The target is ribosomal protein S18 acetylase RimI from Achromobacter.

Target sequence: MIRHATLADVERLAELARDMHAESRFRELNFNLDKVVVLFAGLVEQENGCMLAVEVGGELVGFLAGGIGEDYFGDDRFSFEYGVYVAPAYRGSMAGPRLVAEFLEWSDERGARYKNMAITTDITTDRTGALYERFGGTNVGNLYSWGL

Starting minibinder sequence: MEEKFRFIVKNLREALRENGKVSEQLISVFARILRYLRDNGLVEKNRESYEKALRFLREVAEEQGLPPV

All structures and binding effects described here are computed rather than measured, and may be mistaken.

## Trial 1: positions 28, 29 and 32

The binder's second helix takes three changes: S to Y at position 28, V to K at position 29 and R to H at position 32. S28 hydrogen-bonds to target E11, and V29 rests against V10 and E11. R32 lies along target E11, L33, D34 and V37, forming salt bridges with both acids.

The variant scores far below the starting design and has no reliable docked structure. Lost salt bridges or a charge forced against V10 could be responsible, but the effects cannot be separated.

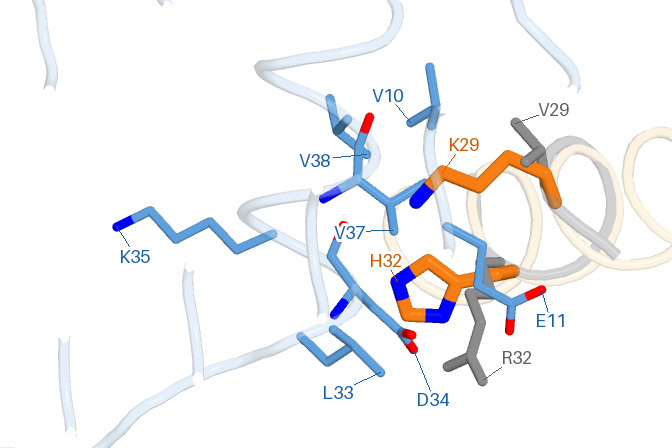
R to H at position 32 and V to K at position 29, overlaid on the earlier pose near target V10, E11, D34 and V37, with old side chains gray, new ones orange and target residues blue. Throughout, dashed lines are the polar contacts of just the one model drawn; a bond that most other predictions lack is treated as absent in the text.

## Trial 2: position 4

The change is K to R at position 4, in the first helix, where the lysine grazes target V38.

Predicted binding is essentially unchanged, so the starting sequence remains the working design. R4 brushes target V38, G42 and E45, apparently too lightly to matter.

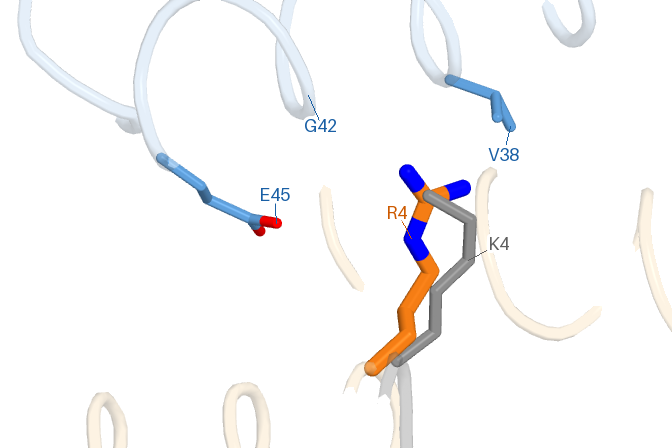
K to R at position 4, with target V38, G42 and E45.

## Trial 3: position 36

Y to Q at position 36 replaces a second-helix ring that lies against target D34, K35 and V38.

This is predicted to impair binding severely, and the binder's placement becomes uncertain. Glutamine probably cannot match the broad surface that tyrosine offers to V38 and the aliphatic part of K35.

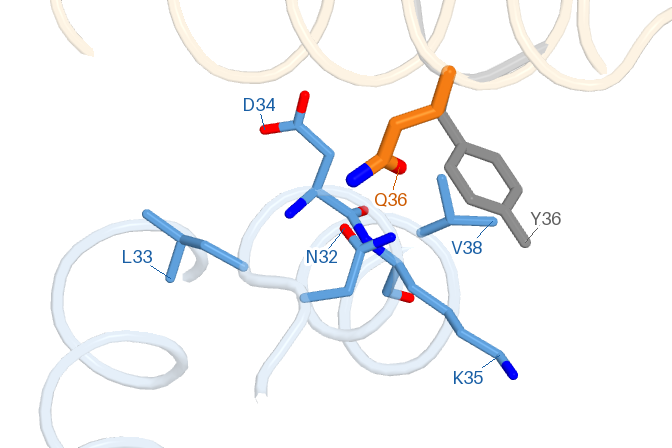
Y to Q at position 36, overlaid on the earlier pose near target D34, K35 and V38.

## Trial 4: position 32

R to F at position 32 exchanges the arginine that bridges target E11 and D34 for an aromatic residue.

The result falls far below the working design, with no dependable model of the complex. Phenylalanine gives up the salt bridges, and its rigid ring may fit poorly beside D34 and V37.

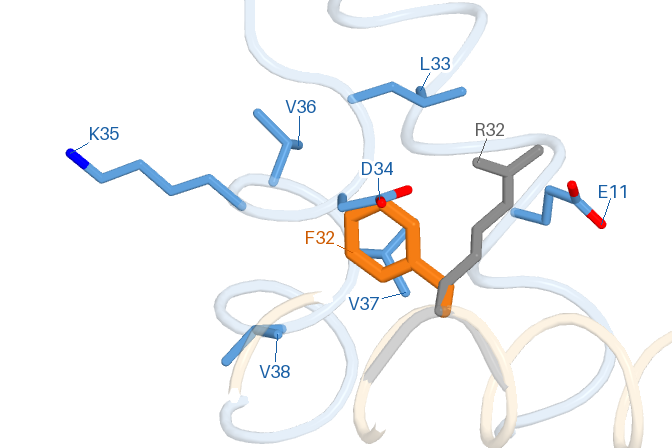
R to F at position 32, overlaid on the earlier pose near target E11, L33, D34 and V37.

## Trial 5: position 34

The binder's L34, in the second helix, makes no consistent contact with the target. The change is L to F at position 34.

It is predicted to impair binding. F34 also stays clear of the target, so contacts do not explain the loss; the ring might disturb the binder's own packing.

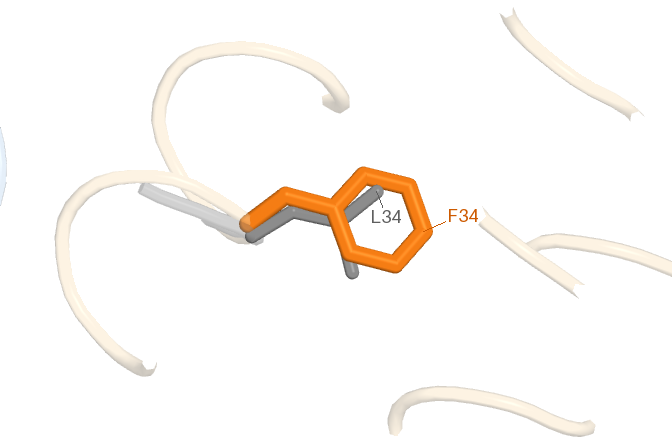
L to F at position 34, with no target residue near enough to draw.

## Trial 6: positions 4 and 29

K to L at position 4 accompanies V to L at position 29. K4 skims target V38, while V29 sits against V10 and E11.

The pair scores about level with the working design and is not kept. L4 still only skims V38, and L29 meets target L7 and E11. Binder Q25 gains a hydrogen bond to the backbone of target A8, but S28 loses its bond to E11, and R32 no longer nestles against E11 and D34. These gains and losses may cancel.

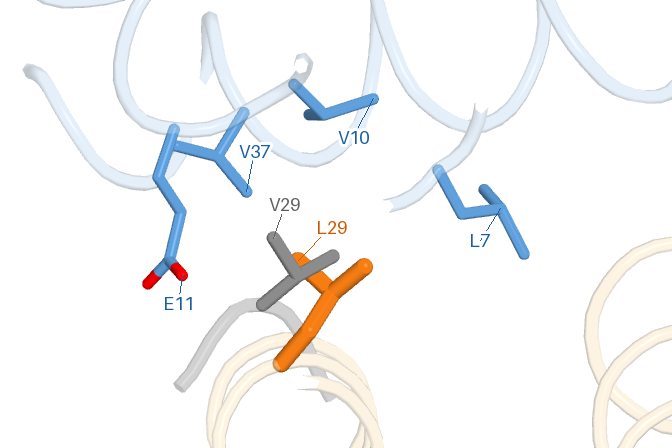
V to L at position 29, with target L7, V10, E11 and V37.

## Trial 7: position 32

R to Y at position 32 puts a hydroxyl-bearing ring in place of the arginine that pairs with target E11 and D34.

A large loss of binding is predicted, and no trustworthy pose emerges. The hydroxyl does not rescue the ring, which strengthens the suspicion that aromatic shapes suit this site poorly.

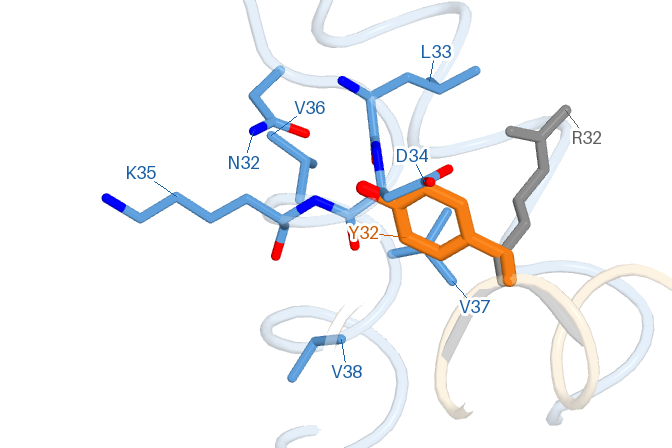
R to Y at position 32, overlaid on the earlier pose near target L33, D34 and V37.

## Trial 8: positions 23, 32 and 36

This trial combines S to Y at position 23, R to I at position 32 and Y to R at position 36. S23, in a loop, lightly touches target A8. R32 pairs with target E11 and D34, and Y36 covers D34, K35 and V38.

The combination scores far below the working design and cannot be docked with confidence. Losing Y36 is a plausible cause, given trial 3, but no single change can be blamed.

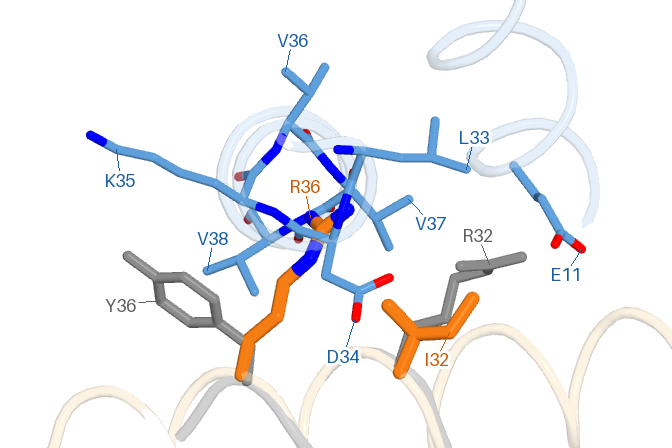
R to I at position 32 and Y to R at position 36, overlaid on the earlier pose near target E11, D34, K35, V37 and V38.

## Trial 9: position 29

V to R at position 29 alters the residue nestled against target V10 and E11.

The change is predicted to impair binding sharply, leaving the pose unresolved. Although E11 is nearby, this spot seems to favor a nonpolar side chain: leucine is tolerated in trial 6, whereas both variants with a positive charge here score poorly.

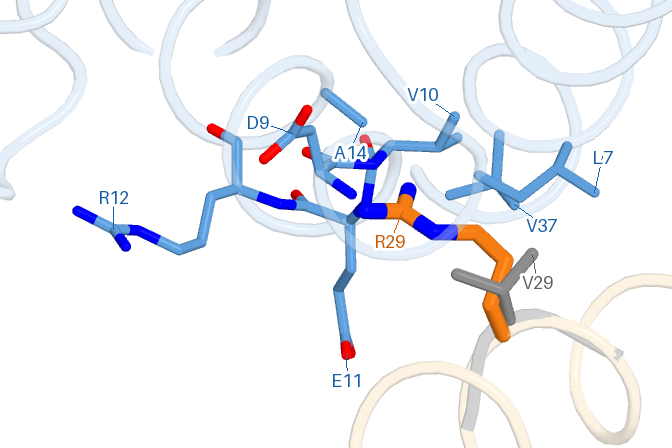
V to R at position 29, overlaid on the earlier pose near target L7, V10 and E11.

## Trial 10: position 26

Binder L26, in the second helix, leans on target L7. The change is L to V at position 26.

The variant scores above the working design and replaces it. V26 keeps the contact with L7 and adds target A8. The shorter side chain may let the helix settle more closely against this nonpolar patch.

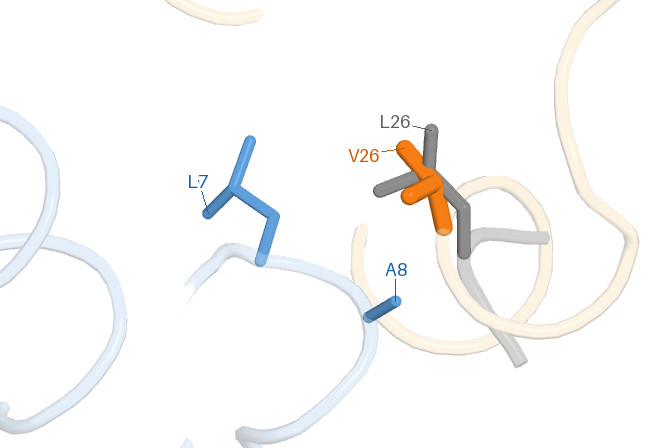
L to V at position 26, with target L7 and A8.

## Trial 11: position 28

S to R at position 28 replaces the serine that hydrogen-bonds to target E11.

This is predicted to improve binding and is carried forward. R28 lies along E11 and forms a salt bridge with it, probably a stronger interaction than serine offers. Compared with trial 9, it suggests that the exact placement of a positive charge near E11 matters.

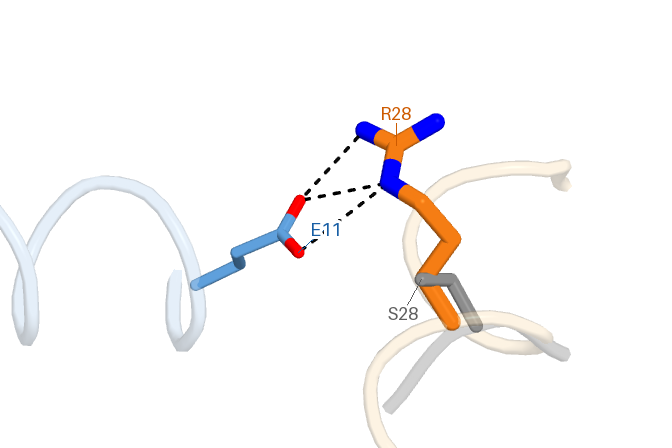
S to R at position 28, with target E11.

## Trial 12: positions 4, 25 and 32

The changes are K to R at position 4, Q to K at position 25 and R to I at position 32. K4 grazes target V38, and Q25 rests on A8. R32 forms salt bridges with target E11 and D34 and contacts L33 and V37.

Together they score above the working design, and all are kept. R4 hydrogen-bonds to the backbone of target V38 and forms a salt bridge with E45. K25 stays on A8, and I32 fits against D34 and V37. R28 loses its close packing with E11 but keeps the salt bridge.

No change can take the credit alone, and R4 by itself makes no difference in trial 2. Still, arginine is evidently dispensable at position 32 here. Isoleucine may fit where rings do not, with R28 now attending to E11 and, unlike in trial 8, Y36 intact.

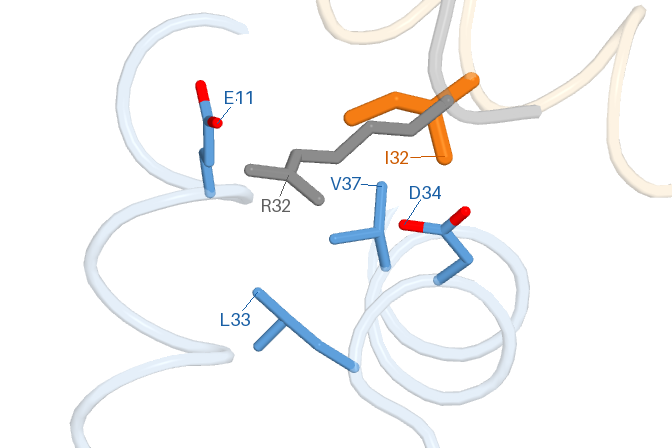
R to I at position 32, with target E11, L33, D34 and V37.

## Trial 13: position 7

F to R at position 7 replaces a first-helix ring that touches target L7 and E45.

Predicted binding drops steeply, and the binder has no convincing placement. Arginine could in principle pair with E45, but nonpolar contact with L7 appears to matter more.

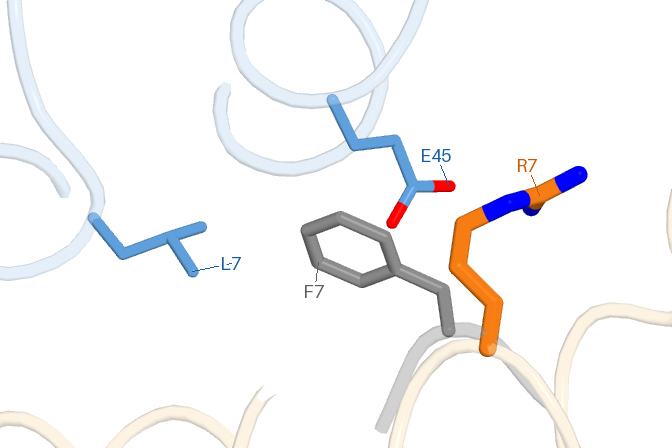
F to R at position 7, overlaid on the earlier pose near target L7 and E45.

## Trial 14: position 11

Binder N11, in the first helix, makes only glancing contact with target L7. The change is N to W at position 11.

It scores far below the working design. W11 does settle against L7, but binder F7 loses that contact and R4 loses its hydrogen bond to the V38 backbone. The bulky ring seems to displace more useful interactions.

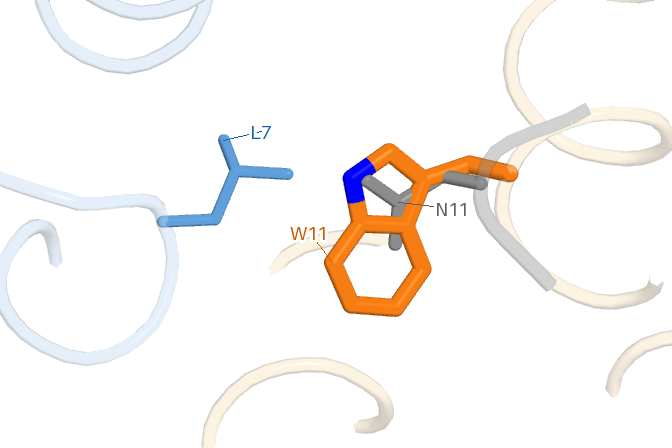
N to W at position 11, with target L7.

## Trial 15: positions 23 and 27

S to D at position 23 comes with I to V at position 27. The loop residue S23 brushes target A8, and I27, in the second helix, has no lasting target contact.

The pair is predicted to improve binding and joins the working design. D23 still only brushes A8 and V27 stays off the target, so the contacts offer no explanation. Aspartate often stabilizes the start of a helix, but that is conjecture here.

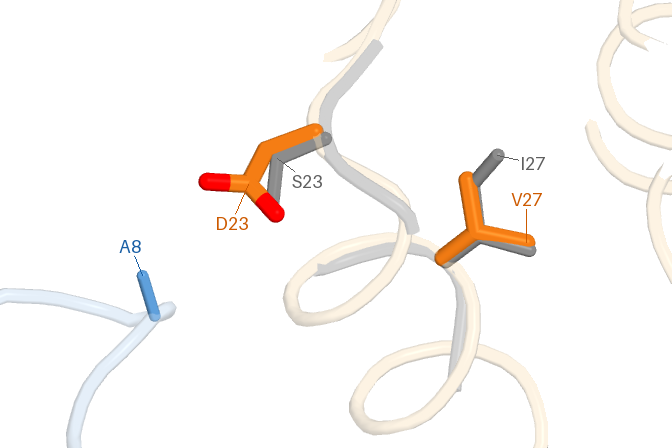
S to D at position 23 and I to V at position 27, with target A8.

## Trial 16: positions 4, 7 and 25

This trial makes R to Q at position 4, F to K at position 7 and K to Q at position 25. R4 engages target E45 and the V38 backbone, F7 lies against L7 and E45, and K25 rests on A8.

The variant scores below the working design and is set aside. Q4 leaves the target, K7 only grazes E45 and Q46, and Q25 remains on A8. Binder N11 gains a hydrogen bond to E45, while I33 loses contact with target A41. A weaker grip by the first helix is the likely cost, consistent with trial 13, though the changes are not isolated.

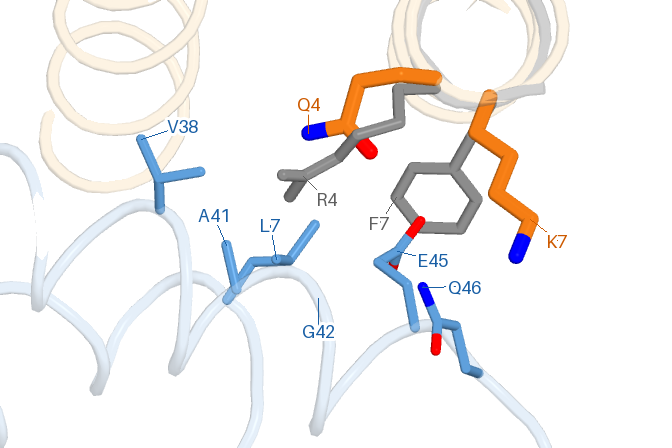
R to Q at position 4 and F to K at position 7, with target L7, V38, E45 and Q46.

## Trial 17: position 21

K to P at position 21 alters a loop residue that does not regularly meet the target.

The change is predicted to impair binding and is dropped. P21 also stays off the target, and R28 regains its packing against E11. Neither explains the loss; proline may restrict the loop unfavorably.

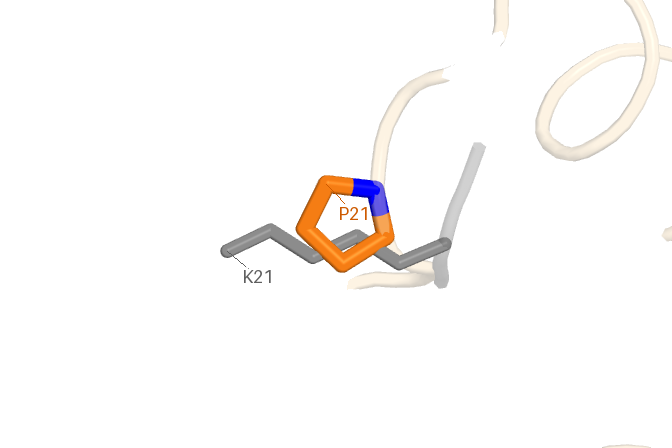
K to P at position 21, with no target residue within drawing range.

## The resulting design

The best design comes from trial 15 and carries R4, D23, K25, V26, V27, R28 and I32 as its changes. It scores far above the start, and its interface is predicted with confidence.

Final sequence: MEERFRFIVKNLREALRENGKVDEKVVRVFAIILRYLRDNGLVEKNRESYEKALRFLREVAEEQGLPPV

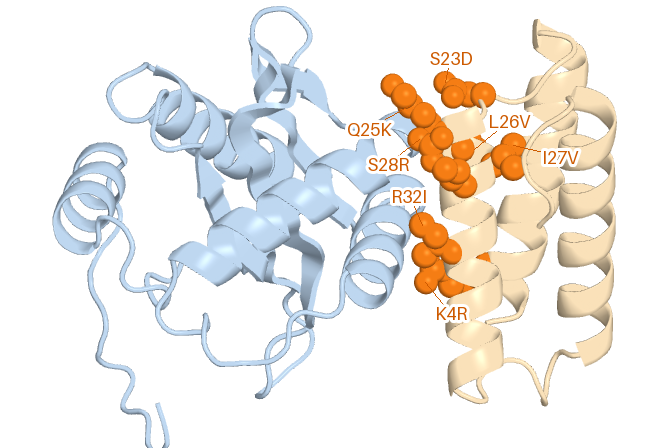
The whole final complex, with the target pale blue, the binder pale orange and side chains that differ from the start as orange spheres.

## What this target favors

The predictions favor nonpolar contact across two patches of the target. At target L7, A8 and V10, binder F7 and F30 meet L7, a compact V26 spans L7 and A8, and V29 covers V10, with K25 alongside A8. At the other patch, binder I32 meets D34 and V37, I33 meets V38 and A41, and the Y36 ring covers D34, K35 and V38.

Around these patches, the predictions favor arginines paired with the target's acids: binder R4 with E45, R28 with E11 and R35 with D34. Of these, only R28 shows a predicted gain on its own, and F30, I33 and R35 are untested.

They disfavor positive charge at binder positions 7 and 29, aromatic rings at 32, tryptophan at 11, and glutamine or possibly arginine in place of Y36. Positions off the interface also need care, since phenylalanine at 34 and proline at 21 each reduce predicted binding without touching the target.